# Fitting a minibinder to the helical face of a bacterial virulence protein

The site on this bacterial virulence protein posed a problem of mixed chemistry. Leucine, isoleucine, valine and phenylalanine side chains lay among acidic and basic ones, so a binder had to cover greasy surface without burying charges that lacked partners.

Target sequence: MERNIIRIDEFGNVILPNDITNVWMNEAELLDLFGVTAPTIRAGIRALCKSDVLREYEIKRTIRLSDKCGMEFYNLEAIIALAFHIGTFGAMQMRNAVLKRLYLRKEKQAIFFSLGSADAGKTKYLS

Starting binder, 63 residues: MSEKKANELIREIIRAITLYLEGPVSEEALIKVLEKFASEEIEPLRNKEAREFIKKLKKIKEQ

This is the structural model for those sequences.
């Protein structure tokens, strides 16, 4: 299965892939990202599903590795929800990476709007 | 505010962020979701990390 994952480097920086639309991560990768144990991931997913914040059929996918073995993968929605559920350094860094990505998209939009927007030319500065 | 309503709002916020990052949701749509939460009679999310995230996001918007 071709997929992207979110990593945290040796300096504590979360690395988001350029193509975030194909993010799928298994439990071991989530443990590494968030710096937690497998029970913590499982409890987090269970709590989020019980509260109806996540719906398991929407966020989890099982891929068969063999006739007797499958592996479960979690999508970006689950990963973001976990980042808000878990209070670790890795979860904080994940939330910060999301903010950086959102800020960069906003900055690009503001540049385009300031070059071509009639409202930008008519709006007085307000303090 | 009921726990069910708070969880529905948290779900809406997480889905809006996810879909915005993936591309289907515009920045305008995401901002409307965040403003609905911020302007509602509903108190900030019970989840501390979610409240801090939204606070930081509003700060970026003001800049």
């Amino acid at each position: 299965m071709e997929r992207n994952i979110i990593r945290i480097d040796e300096f504590g920086n979360v690395i988001l892939p350029n193509d975030i639309t194909n993010v799928w991560m298994n439990e071991a990768e989530l443990l590494d990202l968030f710096g937690v144990t497998a029970p913590t991931i499982r409890a987090g997913i269970r709590a989020l599903c019980k509260s109806d914040v996540l719906r398991e059929y929407e966020i989890k996918r099982t891929i068969r590795l063999s006739d007797k073995c499958g592996m479960e993968f979690y999508n970006l929605e689950a990963i973001i929800a976990l980042a808000f559920h878990i209070g670790t350094f890795g979860a904080m860094q994940m939330r910060n990476a999301v903010l950086k990505r959102l800020y960069l998209r906003k900055e690009k939009q503001a540049i385009f709007f300031s070059l071509g927007s009639a409202d930008a030319g008519k709006t007085k500065y307000l303090s | 505010m009921s726990e069910k309503k708070a969880n529905e709002l948290i779900r809406e916020i997480i889905r809006a962020i996810t879909l915005y990052l993936e591309g289907p949701v515009s920045e305008e749509a995401l901002i409307k979701v965040l403003e609905k939460f911020a302007s509602e009679e509903i108190e900030p999310l019970r989840n501390k990390e979610a409240r801090e995230f939204i606070k930081k996001l509003k700060k970026i918007k003001e800049q």

The binder met the site mainly with helices 1 and 4. At each step, a script made several replacements in the incumbent, the best design so far. All structures and binding outcomes here were predicted by computer, and none was measured.

## Helix 4 and the target's F84

Step 1 made E8R+E49Y in the starting binder. E8 had no lasting contact, and E49 lay against the target's R95. Predicted binding improved greatly, and this variant became the incumbent. R8 stayed free, while Y49 spread over target F84, H85, I86, G87 and R95 and hydrogen-bonded to the G87 backbone. The tyrosine was the likelier contributor, since its ring could cover surface beyond a glutamate's reach.

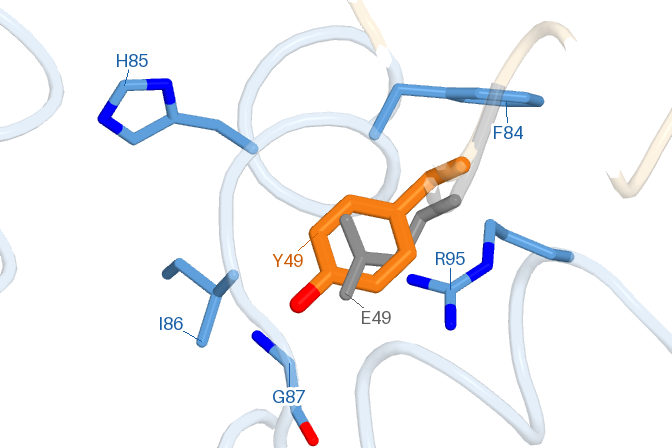
E49Y beside target F84, G87 and R95, with the old side chain gray, the new one orange and target residues blue. The close-ups each come from a single predicted structure, whose polar contacts are dashed; some don't hold up in repeat predictions, and the text doesn't count them.

Step 2 tried N7T+R11Y+I17R+A50L. N7 had touched target S51. R11 had lain along target V53 and R55, bonding to the V53 backbone and pairing with E58. I17 had rested on target I80, F84 and V98, and A50 had grazed F84. Predicted affinity decreased sharply. No reliable complex emerged, so new contacts could not be read. Putting a charge into the greasy surroundings of I17 was one plausible cause.

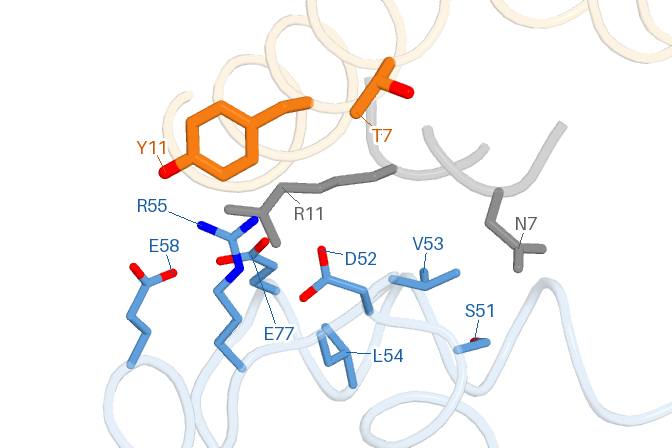
R11Y and N7T, overlaid on the earlier pose, near target S51, V53, R55 and E58.

Step 3, I13V+Y49E, shortened an isoleucine with no steady target contact and removed the tyrosine from the target's F84–G87 stretch. Predicted binding was reduced. E49 formed a salt bridge with target R95 but lost the rest of the tyrosine's contacts. Together with step 1, this suggested that broad coverage was worth more here than an ion pair, although I13V may have contributed.

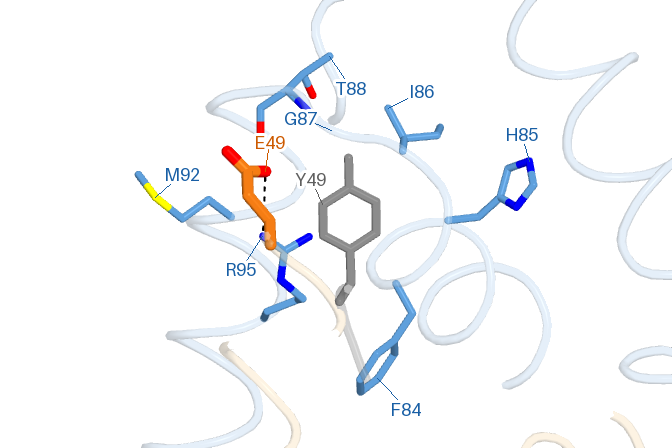
Y49E with target F84, H85, I86, G87 and R95.

## Along helix 1

In step 4, R11Q+I17W+Q63H altered the arginine paired with target E58, the isoleucine on target I80, F84 and V98, and a terminal residue with no steady partner. The result was a large drop in predicted affinity, with no dependable pose. Glutamine could not keep the salt bridge, and tryptophan, though hydrophobic, may have been too bulky for position 17.

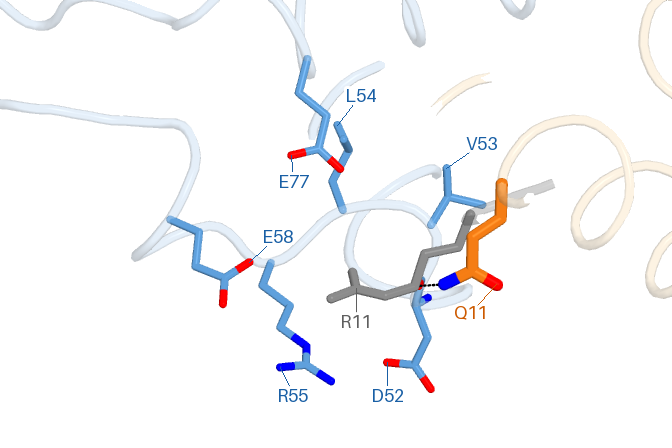
R11Q near target V53, R55 and E58.

Step 5 combined R11W+T18R+Y20Q+L21W. Besides R11 at target V53 and E58, it changed T18 on target L76 and E77, Y20 on R101, L102 and R105, and L21 on L76, I80 and R101. Predicted binding was severely reduced, and the binder's placement became uncertain. Several large side chains arriving on the contact face may have held the helix away from the target.

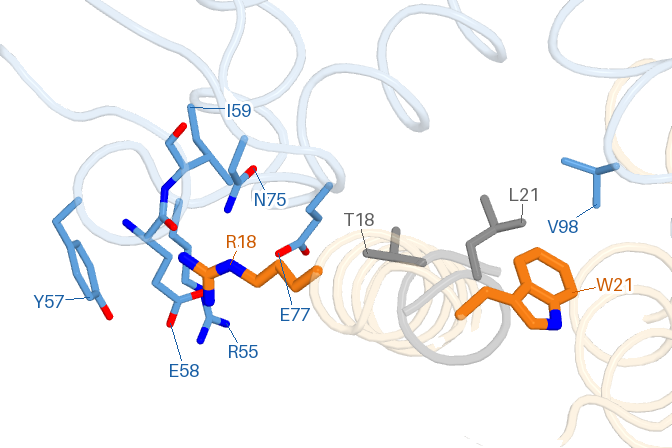
L21W and T18R, overlaid on the earlier pose, with target E58, E77 and V98.

## Around the target's L102 and K106

Step 6 introduced A38T+L57T+K61I. A38 sat in a loop without a target partner, L57 touched target L99, and K61 only brushed target K106. Predicted affinity increased, giving a new incumbent. T57 now lay against target L102, and I61 made a backbone hydrogen bond to K106. Binder E27 also paired with K106, while I17 left target I80 and F84. Removing a positive charge near K106 may have helped, but no replacement was tested alone.

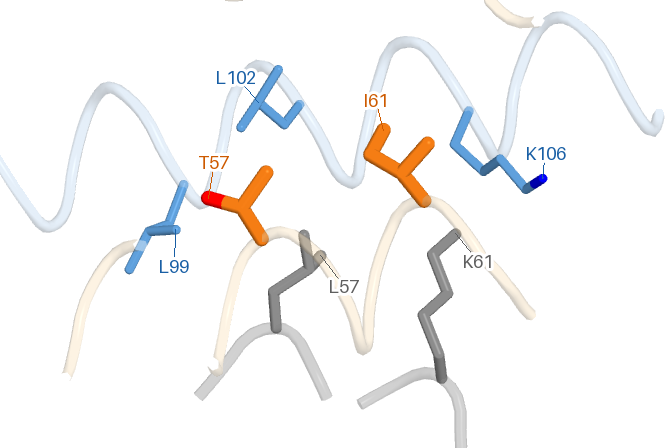
L57T and K61I beside target L99, L102 and K106.

Step 7 was N7Q+Y20R+E22Q. N7 had touched target V53, Y20 had lain on L102 and R105 with a backbone hydrogen bond to R105, and E22 had met T21 and L76. This time predicted binding was reduced. Q7 moved to target S51 and Q22 kept the same neighbors, but R20 retained only L102. An arginine probably suited the neighborhood of the target's positive R105 less well than a neutral ring did.

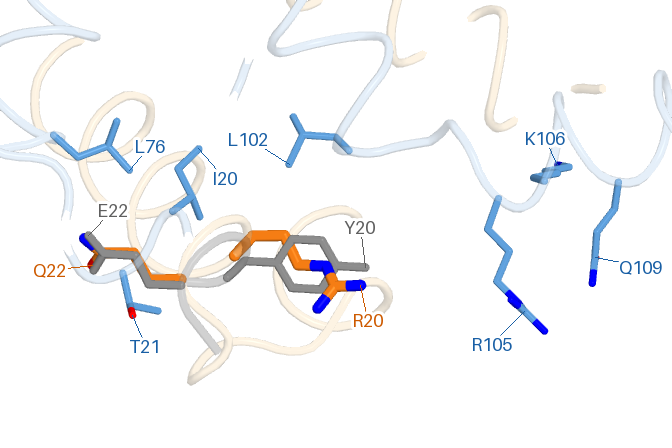
Y20R and E22Q with target T21, L76, L102 and R105.

## The middle of the site and its rim

Step 8 made R15H+L21M+F53Q. R15 had paired with target E58 and touched E77, L21 had nestled among I20, R101 and L102, and F53 had covered F84, V98 and L99. Predicted affinity decreased steeply, leaving no trustworthy structure. Losing a salt bridge and placing a polar amide on a hydrophobic patch could each have been costly.

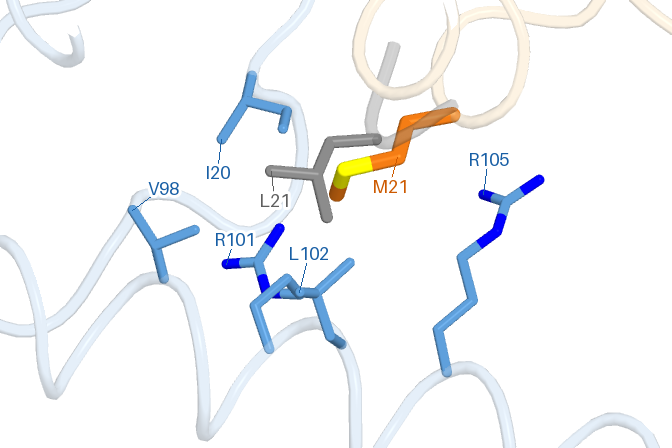
L21M, overlaid on the earlier pose, among target I20, R101 and L102.

Step 9, E22M+N47D+F53Q, changed the same phenylalanine along with E22, which touched target T21 and L76, and N47, which hydrogen-bonded to the target's F84 backbone. Predicted binding was greatly reduced, and no convincing pose remained. The shared F53Q drew suspicion, though aspartate also lacked the hydrogen-bond donor of asparagine's side chain.

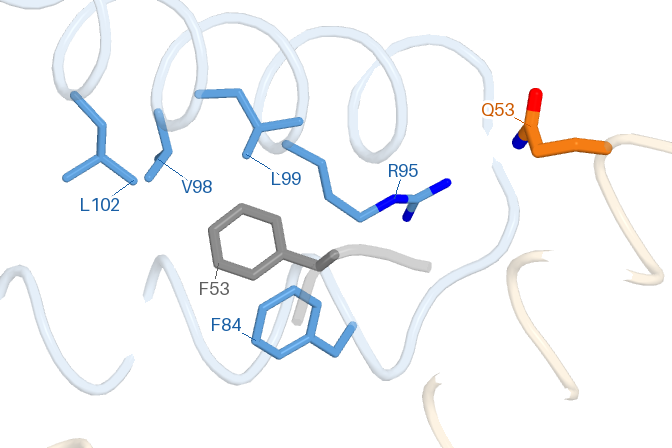
F53Q, overlaid on the earlier pose, facing target F84, V98 and L99.

Step 10 applied K4R+I10L. K4 had no regular partner, and I10 just reached target V53. Predicted binding was essentially unchanged, so the incumbent stayed. L10 settled against target V53, R4 remained free, and binder I60 lost touch with target L102. Both replacements preserved the chemistry of peripheral residues, which may explain the lack of effect.

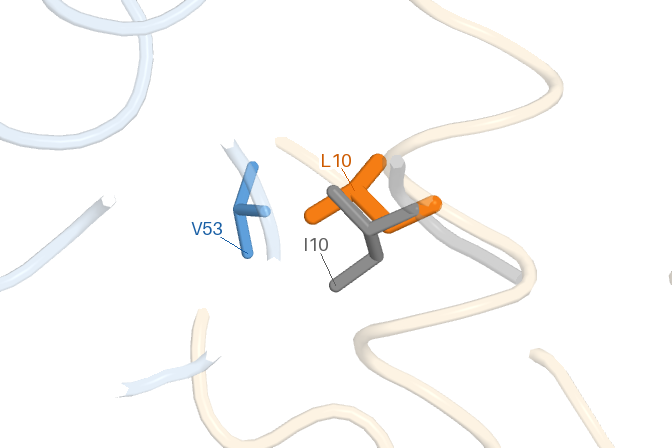
I10L next to target V53.

In step 11, G23Q+N47G+F53Y changed a loop glycine skimming target R105, the asparagine bonded to the target's F84 backbone, and the ring over F84, V98 and L99. A large decrease in predicted affinity followed, without a reliable pose. Tyrosine's hydroxyl may have been unwelcome on that greasy patch, but exchanging glycines in and out of loops could also have disturbed the binder's fold.

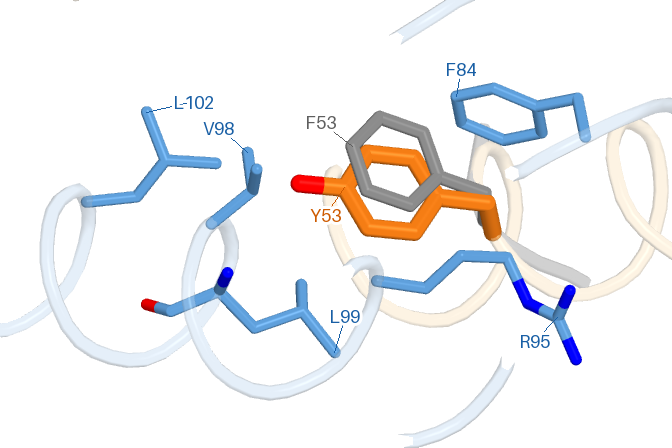
F53Y with target F84, V98, L99 and L102.

Step 12 tried N7M+L21Y+G23Q. N7 had touched target V53, L21 had sat among I20, R101 and L102, and G23 had lain at the edge of R105. Predicted binding was strongly reduced, and the complex could not be modelled with confidence. Like the earlier tryptophan and methionine, tyrosine may have fitted leucine's space poorly, although G23Q was an alternative explanation.

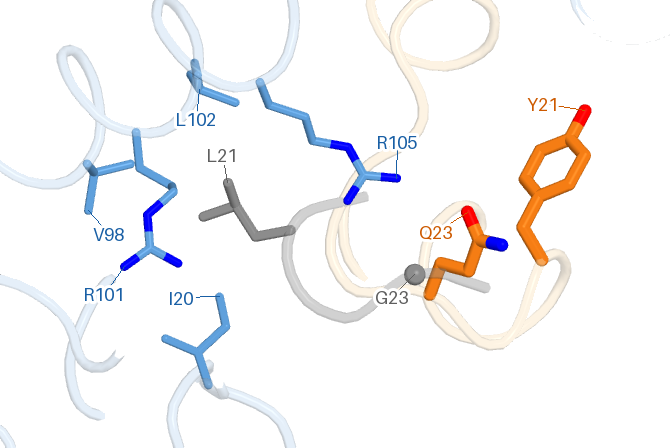
L21Y and G23Q, overlaid on the earlier pose, near target I20, R101, L102 and R105.

Step 13, I14H+F53V, replaced the isoleucine on target A81 and F84 and the phenylalanine on F84, V98 and L99. Predicted affinity decreased heavily, with no settled pose. Histidine added polarity and valine removed bulk, so the pair probably weakened the hydrophobic cover of target F84 from both helices.

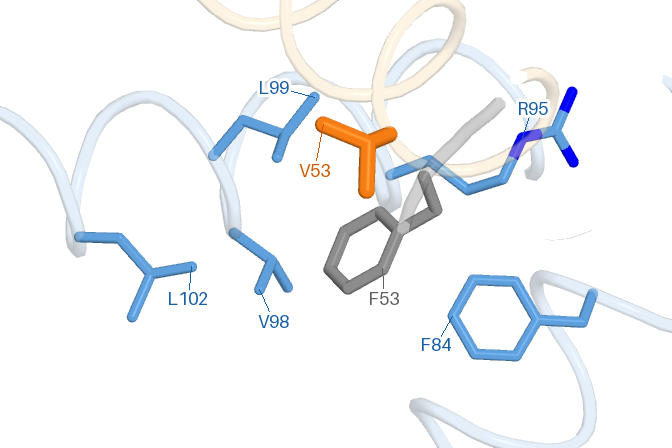
F53V, overlaid on the earlier pose, opposite target F84, V98 and L99.

Step 14 made R15S+E28D+A50P+K56H. R15 had met target E58 and E77, E28 had no steady contact, A50 had grazed target F84, and K56 had leaned on L99. Predicted binding was much reduced, and no clear arrangement was found. Serine gave up the salt bridge, and proline, which lacks a backbone NH, may have distorted helix 4.

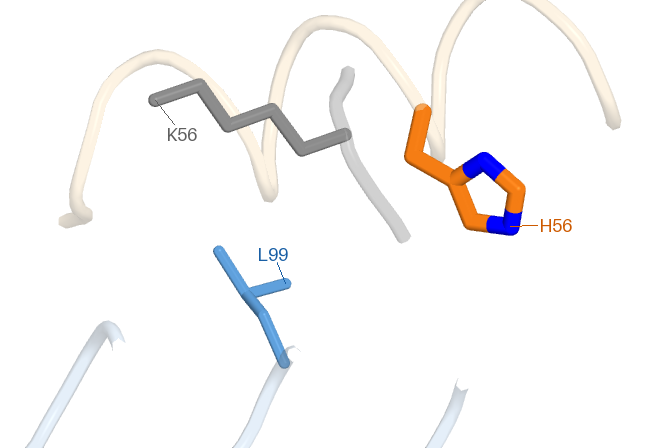
K56H, overlaid on the earlier pose, beside target L99.

## The target's L76–I80 patch and the binder's ends

Step 15 combined K4R+T18I+E27R+Q63N. K4 was free, T18 touched target L76 and E77, E27 paired with target K106, and Q63 barely reached that lysine. Predicted binding improved, and the variant took over as incumbent. I18 extended the contact to target I80, R4 touched D52 and bonded to the K50 backbone, and N63 made a backbone hydrogen bond to K106. The gain came even though R27 gave up the K106 salt bridge and binder R11 lost its pairing with target E58. Isoleucine's fuller hydrophobic contact was a plausible reason. K4R had shown no benefit alongside I10L in step 10, so its share was uncertain.

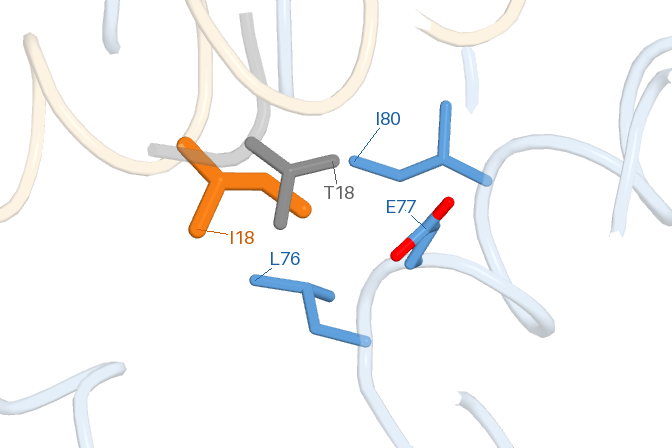
T18I against target L76, E77 and I80.

Step 16 introduced E22K+E28M+T57N+I60T. E22 had touched target I20 and T21, and E28 had no lasting partner. T57 had rested on target L102, and I60 on L99, L102 and Y103, with a backbone bond to K106. Predicted affinity decreased by a wide margin, and the pose was no longer dependable. More polar residues at 57 and 60 probably covered the target's leucines poorly, though the charge reversal at 22 may also have mattered.

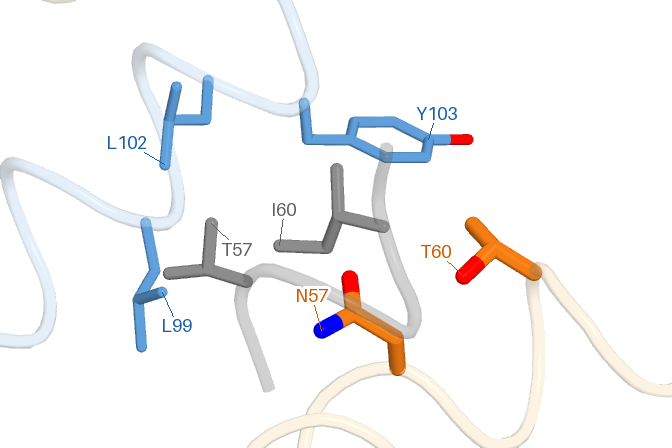
I60T and T57N, overlaid on the earlier pose, with target L99, L102 and Y103.

Step 17 was R4K+I18E+F53H. R4 had engaged target K50 and D52, I18 had covered L76, E77 and I80, and F53 had lain on F84, R95, V98 and L99. Predicted binding was drastically reduced, with no credible complex. Glutamate would have faced both hydrophobic surface and the like charge of target E77, while histidine offered a smaller, more polar ring than phenylalanine.

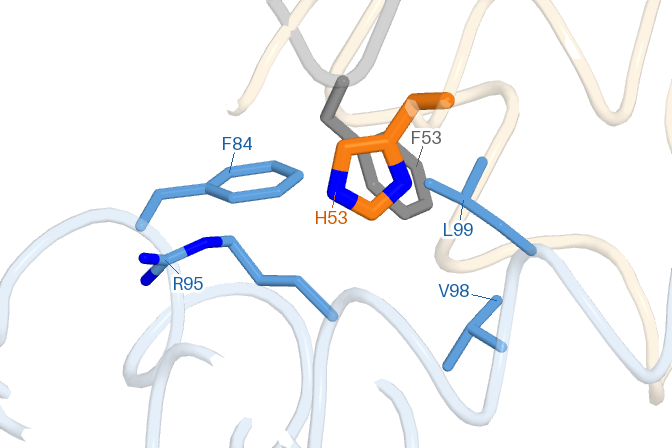
F53H, overlaid on the earlier pose, with target F84, R95, V98 and L99.

## What this target wants from a binder

The best design came from step 15. It carried K4R+E8R+T18I+E27R+A38T+E49Y+L57T+K61I+Q63N, and its predicted binding was greatly improved over the start, with a confidently modelled interface.

Final binder: MSERKANRLIREIIRAIILYLEGPVSREALIKVLEKFTSEEIEPLRNKYAREFIKKTKKIIEN

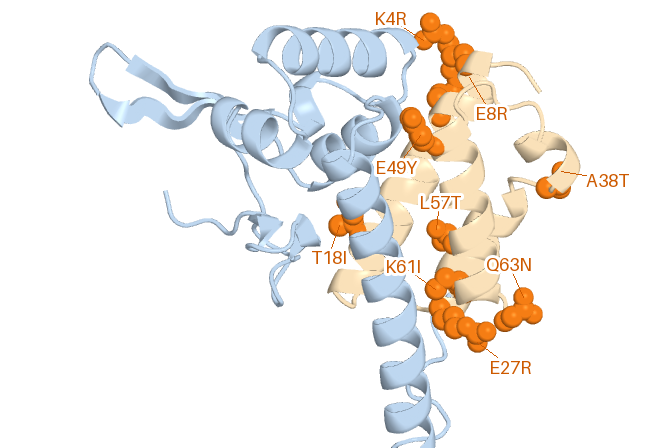
The final complex, with the target pale blue, the binder pale orange and side chains that differ from the start as orange spheres.

The predictions favored a hydrophobic center. Binder I14 and I18 covered the target helix running from L76 to F84, while I17, L21 and I60 gathered around L102. They also favored aromatic rings: Y49 at target F84, G87 and R95, F53 over F84, V98 and L99, and Y20 beside R105. Every variant that replaced F53, whether with a polar, smaller or other aromatic residue, had far lower predicted affinity, although each carried other changes too.

At the rim, the preferred design set binder R8 against target D52 and R15 against E58 and E77, with R11 along V53. Hydrogen bonds from binder R4, N7, R11 and N47 to the target backbone completed the edge. Some salt bridges appeared expendable, including those that binder positions 27 and 49 made with target K106 and R95.

The predictions argued against charged or more polar residues at binder positions 14, 17, 53 and 60, charges at 18, bulky rings at 17 and 21, proline in helix 4, and removing the arginines at 11 and 15. Because replacements always came in groups, these preferences were inferred from recurring patterns and contacts, and they remain to be tested by experiment.